Nanobody variants against a Streptosporangiaceae anti-sigma factor antagonist

The starting design is a nanobody whose CDR3 lies alongside a strand near the N-terminus of its target, an anti-sigma factor antagonist from Streptosporangiaceae. CDR1 and CDR2 face a neighbouring target helix. All structures and outcomes here are computed, and none has been checked by experiment.

Target sequence: MTTPLEISVSEHKTVTVITLAGELDIATGDMVRSVVKELVGEGRTRVVIDASPLRFCDASGLEALLDSRAYILSVGGSLRLAGVHGVLALVLDVTGLRDLFVINKTPAESVTALSVTRQLSVV

Starting nanobody: EVQLVESGGGVVQPGGSLRLSCAASGFTLGEYASYWYRQAAGIERELIASINSDGSTKYVDSVKGRFTISRDNSENTMYLQMNSLRAEDTGLYYCASDIMRRRGRRRIVRKYWGQGTLVTVSS

This is the structural model for those sequences.
């Protein structure tokens, strides 16, 4: 039986997008921490977390995102959230922690912002 | 095929000890984060211990100092040593691992569960 969270990891040149589909809570938060740790170990430190398909997030889920942010920043990386809506948006607002994250509306915007811009800097 | 099989559950008196095993097949246990959860009747499944690929461990406060998670990579098996058992430790114990599979240019992470082993602490 699989858990109600599926994590998809995709590369967009030097930017890695982690897509969270389902529910982020005490049973699934460690999945996110583990994926981030592995990516950093592979030298992938420009990260977008795409929460567009995220249907639920509680305080434990938010803590997983905060831990992931802290870890990436500790190695000189960059983290952005994208697709923040619904319960995640509410939890961020209620906790007052929204301003700790750099947030874009879409993952494409986050990828553009973090890209080593060879294709995006055609000038 | 991915399989996780727990064993070592049983009936024990308060203050006693048990060692649970989680034998993995179809993947290398030490490459991924792995966990012990437990579920008492009528309560949500709770995380109690984790071990990351680098060997670092975490415990919830209620089991710290009494339970030890460990891994034997040569046997592809994870363990939970449970000492000083209490009635409230009664429940169904599950092991789980976060396994990454490559699907084209994406990596998909899902948590896989064992079937559970029953621990009963009764006086």
């Amino acid at each position: 039986m699989t858990t109600p969270l599926e994590i998809s990891v995709s590369e967009h040149k030097t930017v890695t997008v982690i897509t969270l589909a389902g529910e982020l809570d005490i049973a699934t938060g460690d999945m996110v921490r583990s994926v981030v740790k592995e990516l950093v170990g592979e030298g992938r430190t420009r990260v977008v977390i795409d929460a567009s398909p995220l249907r639920f997030c509680d305080a434990s889920g938010l803590e997983a995102l905060l831990d992931s942010r802290a870890y990436i920043l500790s190695v000189g990386g960059s983290l952005r959230l994208a697709g923040v809506h619904g319960v995640l948006a509410l939890v961020l607002d209620v906790t007052g922690l929204r301003d700790l994250f750099v947030i874009n509306k879409t993952p494409a915007e986050s990828v553009t912002a973090l890209s080593v811009t060879r294709q995006l800097s055609v000038v | 095929e991915v399989q996780l099989v727990e064993s070592g559950g049983g009936v024990v008196q308060p203050g006693g000890s048990l060692r649970l095993s989680c034998a993995a097949s179809g993947f290398t246990l030490g490459e991924y984060a792995s966990y012990w959860y437990r579920q008492a009747a009528g309560i949500e499944r709770e995380l109690i211990a984790s071990i990351n690929s680098d060997g670092s461990t975490k415990y919830v406060d209620s089991v710290k100092g009494r339970f030890t998670i460990s891994r034997d990579n040569s046997e592809n098996t994870m363990y939970l040593q449970m000492n000083s058992l209490r009635a409230e430790d009664t429940g169904l114990y599950y092991c789980a691992s976060d396994i990454m599979r490559r699907r084209g240019r994406r990596r998909i992470v899902r948590k896989y569960w064992g079937q559970g082993t029953l621990v009963t602490v009764s006086s």

Numbering is sequential along each chain and follows no antibody scheme. Binder Arg107 and Val109 pair backbone to backbone with target Val9 and Ile7, while binder Tyr35 and Asp54 meet Asp30 and Lys37 on the helix. Each step mutates the incumbent, meaning the best design so far, and is ranked against it.

Step 1 combines Met100 to Arg with Arg107 to Trp, both in CDR3, and is predicted to be neutral. Met100 only grazes target Glu38, whereas Arg100 forms salt bridges with Glu38 and Glu42. Trp107 keeps the backbone pairing but trades its predecessor's bridge to target Glu42 for packing against Val35 and Leu39. The gains and losses may cancel, and the start remains the incumbent.

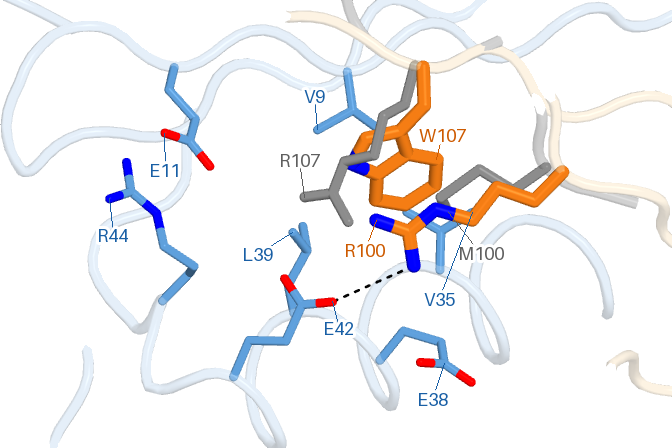
Arg107 to Trp and Met100 to Arg, with old side chains in gray, new ones in orange, and target residues including Val9, Glu38 and Glu42 in blue. Here and below, any dashes link polar atoms that lie close in one sampled model; the description keeps to bonds found in a majority of the models.

In step 2, Arg106 to Ser with Val109 to Gly is predicted to be strongly deleterious. In the incumbent's CDR3, Arg106 hydrogen bonds to target Ser8 and rests on Ser10, while Val109 sits against target Ile7 and Val35. The variant cannot be placed reliably, so its contacts are unknown. Glycine plausibly removes hydrophobic packing and loosens the paired strand, though the serine may share the blame.

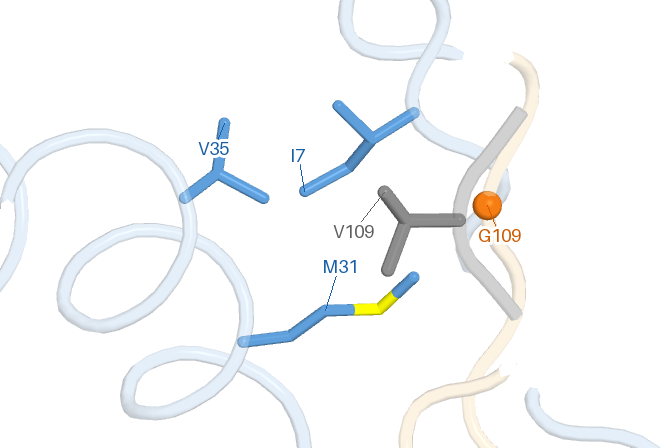
Val109 to Gly, with target Ile7, Met31 and Val35.

Step 3 tries Met100 to Lys and Val109 to Phe, a pair predicted to be deleterious. Again there is no dependable model of the complex. Since Met100 has little contact to lose, one guess is that the phenyl ring is too bulky for valine's place between target Ile7 and Val35.

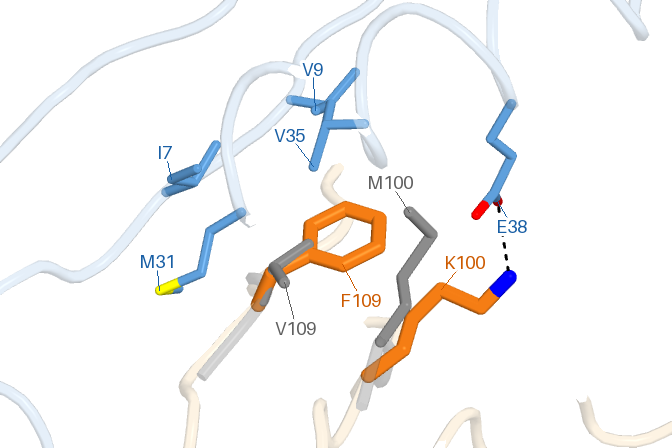
Val109 to Phe and Met100 to Lys, near target Ile7, Val35 and Glu38.

Step 4, Tyr35 to Arg in CDR1, is predicted to be beneficial. Like the tyrosine, arginine lies against target Asp30 and hydrogen bonds to its backbone, but it also bonds to Ser34. A long, positive hydrogen bond donor seems well suited to this acidic, polar end of the helix. Elsewhere, binder Lys111 and Trp113 gain backbone bonds to target Thr3 and Met1, while binder Val109 loses touch with target Val35. Arg35 is carried forward.

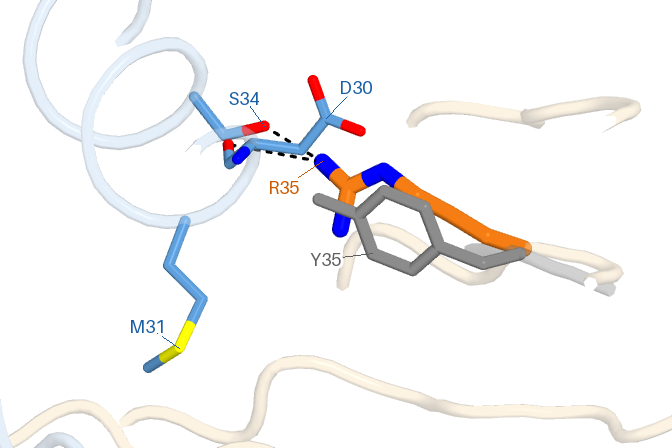
Tyr35 to Arg, with target Asp30, Met31 and Ser34.

Step 5 brings Tyr32 to Leu in CDR1 and Asn52 to Asp in CDR2, together predicted to be beneficial. Tyr32 has no stable partner, but Leu32 leans on target Glu38. Asp52 turns a glancing contact with target Lys37 into packing and a salt bridge. Binder Asp98 also takes over from Arg35 in bonding to target Ser34. The new charge pair is an appealing explanation, although neither mutation is tested alone. Both join the incumbent.

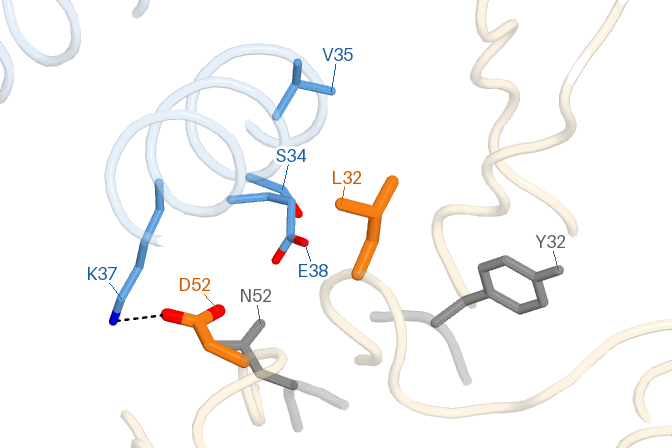
Asn52 to Asp and Tyr32 to Leu, with target Ser34, Lys37 and Glu38.

Asp52 to Glu and Arg110 to Met make up step 6, which is predicted to be deleterious. The longer Glu52 hydrogen bonds to target Ser34 instead of pairing with Lys37. In CDR3, Met110 still touches target Thr2 and Glu6 but has no charge to offer the glutamate. Either lost salt bridge could account for the decline.

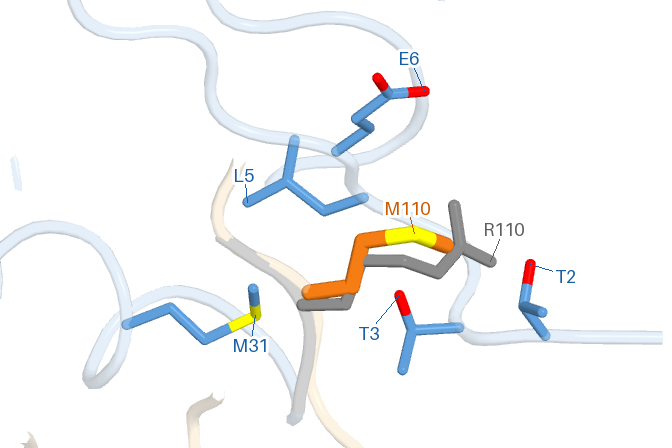
Arg110 to Met, beside target Thr2 and Glu6.

Step 7 pairs Leu32 to Thr with Arg107 to Asn and is predicted to be deleterious. Thr32 makes no lasting contact with target Glu38. Asn107 keeps the backbone bond to target Val9, but loses arginine's packing there and its salt bridges, which in this incumbent reach Glu11 as well as Glu42. A short, neutral side chain probably serves that acidic patch poorly.

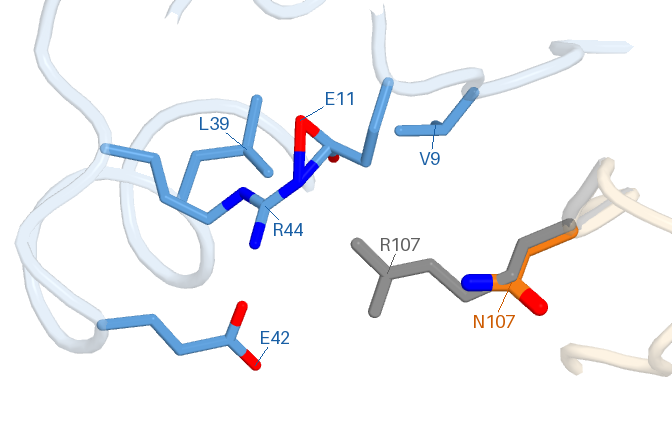
Arg107 to Asn, with target Val9, Glu11 and Glu42.

In step 8, Leu32 to Gln and Lys111 to Asn are predicted to be strongly beneficial. Gln32 only brushes target Glu38. In CDR3, Asn111 keeps lysine's packing against target Thr3 and Met31, gives up a hydrogen bond to the Ala27 backbone, and makes a backbone bond with Thr3 that Lys111 lacks at this stage. The bond to target Ser34 passes back from binder Asp98 to Arg35. Asparagine may seat the chain better against the target's N-terminus, but these modest shifts hardly explain so large a gain. This variant becomes the incumbent.

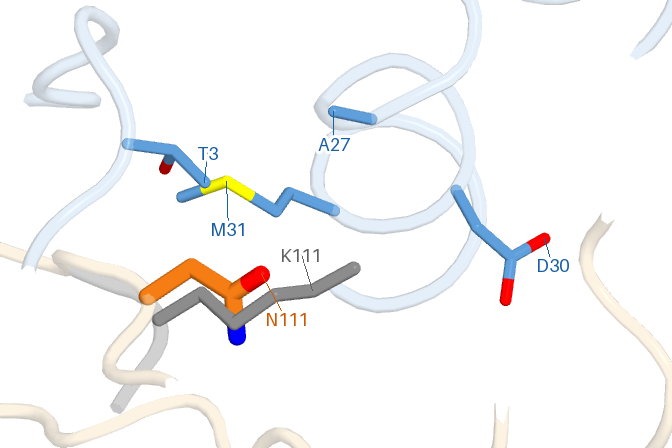
Lys111 to Asn, with target Thr3, Ala27 and Met31.

Step 9 introduces Asp52 to Thr and Arg110 to Phe, and the predicted effect is strongly deleterious. Thr52 scarcely reaches target Lys37, and Phe110 leaves target Glu6 for faint contacts with Thr3, Leu5 and Met31. Binder Trp113 also loses its backbone bond to target Met1. The same salt bridges vanish as in step 6, which suggests that at least one of them matters.

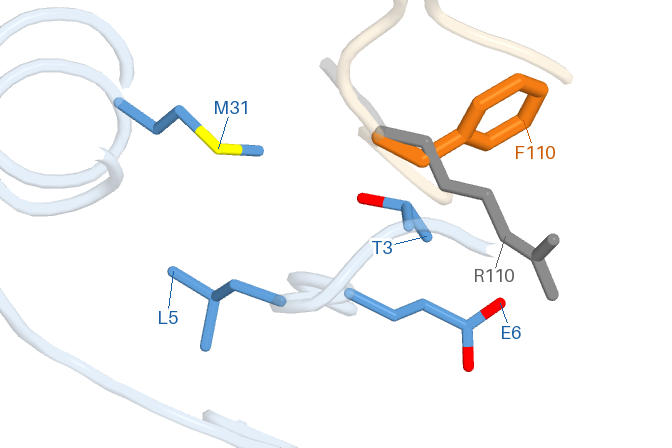
Arg110 to Phe, with target Thr3, Leu5, Glu6 and Met31.

For step 10, Arg35 to Gln plus Asp98 to Ile is predicted to be strongly deleterious. No trustworthy binding arrangement emerges. In the incumbent, Arg35 has a salt bridge to target Asp30 that glutamine cannot make. Asp98 in CDR3 only skims target Met31 and Ser34, but a hydrophobic replacement could do harm of its own.

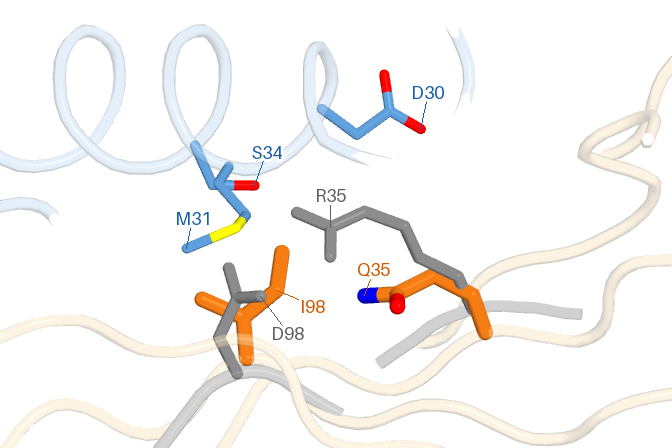
Arg35 to Gln and Asp98 to Ile, with target Asp30, Met31 and Ser34.

Step 11, Arg35 to Tyr with Val109 to Met, is predicted to be strongly deleterious. Tyrosine keeps only marginal contact with target Asp30 and Ser34. Met109 preserves the backbone bond to target Ile7 and adds packing against Ile7, Met31 and Val35. Whatever that packing is worth, it apparently cannot make up for arginine's lost polar bonds.

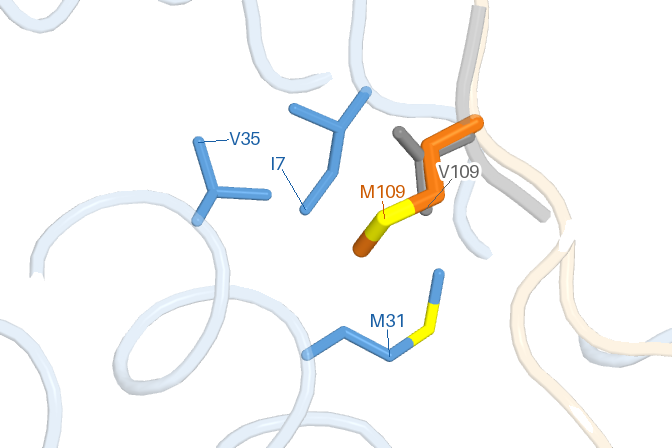
Val109 to Met, among target Ile7, Met31 and Val35.

Step 12 couples Arg35 to Tyr with Asn111 to Arg, with a strongly deleterious predicted result. Tyr35 rests on target Asp30 without bonding to it. Arg111, much like the earlier lysine, bonds to the backbone of target Ala27 and lacks the backbone pairing with Thr3. Binder Tyr112 and Trp113 also lose contacts with the target's N-terminus, so both mutations may contribute.

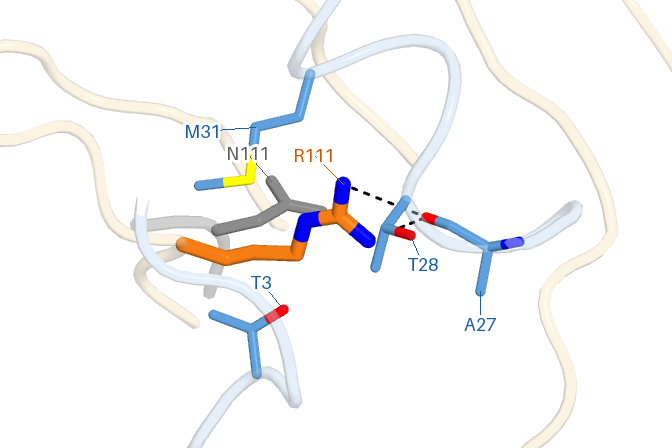
Asn111 to Arg, with target Thr3, Ala27 and Met31.

In step 13, the CDR3 mutations Arg107 to Ile and Ile108 to Arg are predicted to be strongly deleterious. Ile107 holds on to target Val9 but forfeits the bridges to Glu11 and Glu42. Arg108 gains a bridge to target Glu6 and stops touching Ser8. Binder Arg102 picks up target Glu38 and Glu42, yet Arg35 loses its hydrogen bonds and packing at the helix. New salt bridges do not seem to compensate for disturbing the established ones and their surroundings.

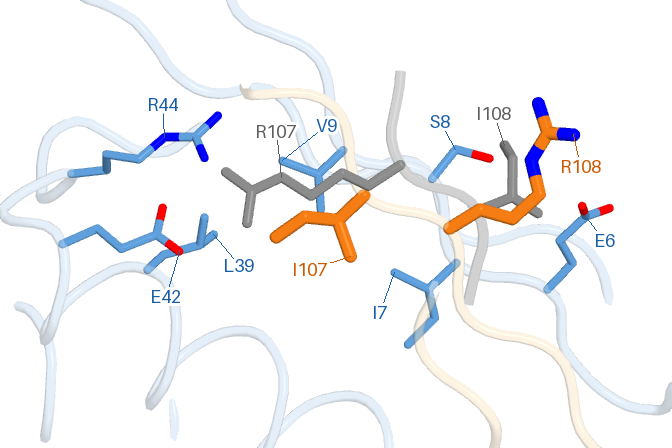
Arg107 to Ile and Ile108 to Arg, with target Glu6, Ser8, Val9 and Glu42.

Step 14 is Arg35 to Tyr alone, and it is predicted to be strongly deleterious. The salt bridge to target Asp30 and the hydrogen bonds to its backbone and to Ser34 give way to fleeting contact. This mirrors step 4 and shows that the tyrosine could by itself explain steps 11 and 12, leaving their other mutations unjudged.

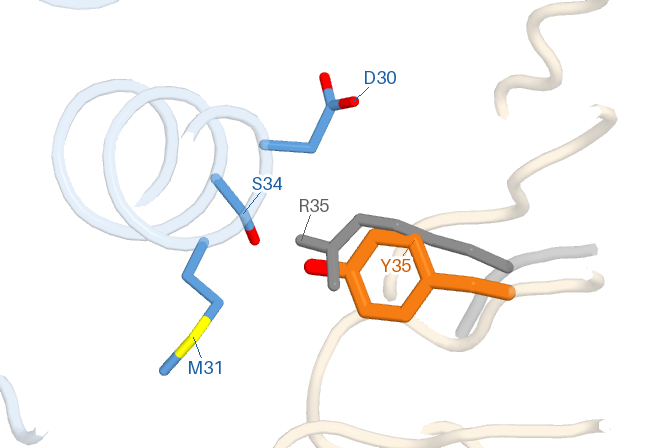
Arg35 to Tyr, facing target Asp30, Met31 and Ser34.

In step 15, the single mutation Asn111 to His is predicted to be deleterious. Histidine retains the backbone bond to target Thr3 and the packing against Thr3 and Met31, and binder Tyr37 gains packing against target Ala27. The contacts do not explain why asparagine ranks higher.

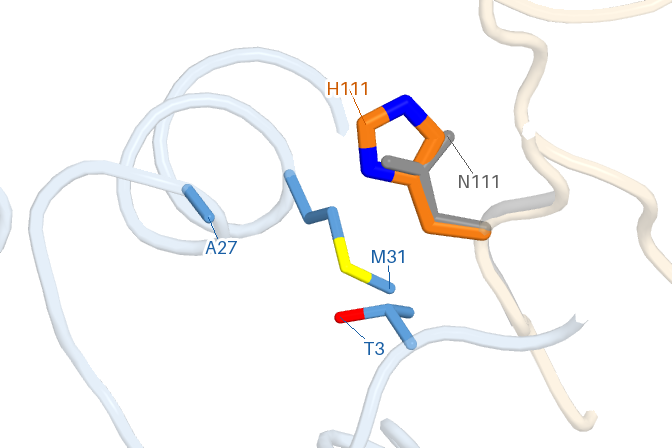
Asn111 to His, with target Thr3, Ala27 and Met31.

The best design overall is the step 8 variant, which carries Tyr32 to Gln, Tyr35 to Arg, Asn52 to Asp and Lys111 to Asn. It ranks far above the start, and its interface is predicted with confidence.

Final nanobody: EVQLVESGGGVVQPGGSLRLSCAASGFTLGEQASRWYRQAAGIERELIASIDSDGSTKYVDSVKGRFTISRDNSENTMYLQMNSLRAEDTGLYYCASDIMRRRGRRRIVRNYWGQGTLVTVSS

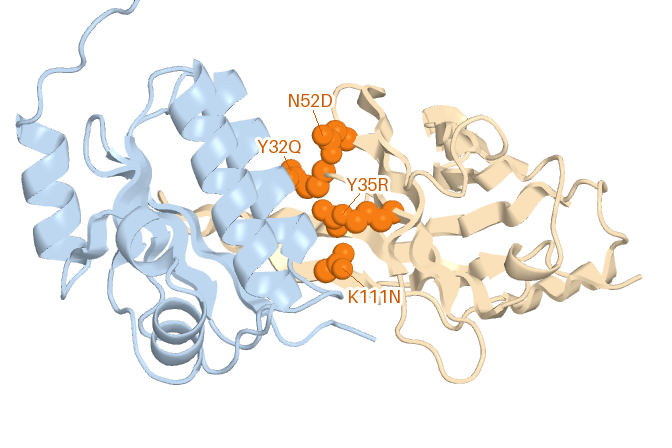
The whole final complex, with the target in pale blue, the binder in pale orange and side chains that differ from the start as orange spheres.

Against this target, the predictions favor a binder whose positions 107, 109, 111 and 113 pair through the backbone with target Val9, Ile7, Thr3 and Met1, with complementary charges around them. The clearest preference is for arginine at binder position 35, engaging target Asp30 and Ser34. At 111, the small, polar asparagine is favored, although only the comparison with histidine is isolated.

With less certainty, because the mutations come in pairs, the predictions favor a short acid at 52 facing target Lys37, arginine at 110 facing target Glu6, and a compact hydrophobe such as valine at 109. Arginine at 107 suits target Glu11 and Glu42, though tryptophan is tolerated alongside Arg100. Binder position 32 appears to need no firm contact. The predictions argue against tyrosine at 35 and histidine at 111 and, more tentatively, against glycine or phenylalanine at 109, asparagine or isoleucine at 107, and replacements that break the salt bridges at 52 and 110.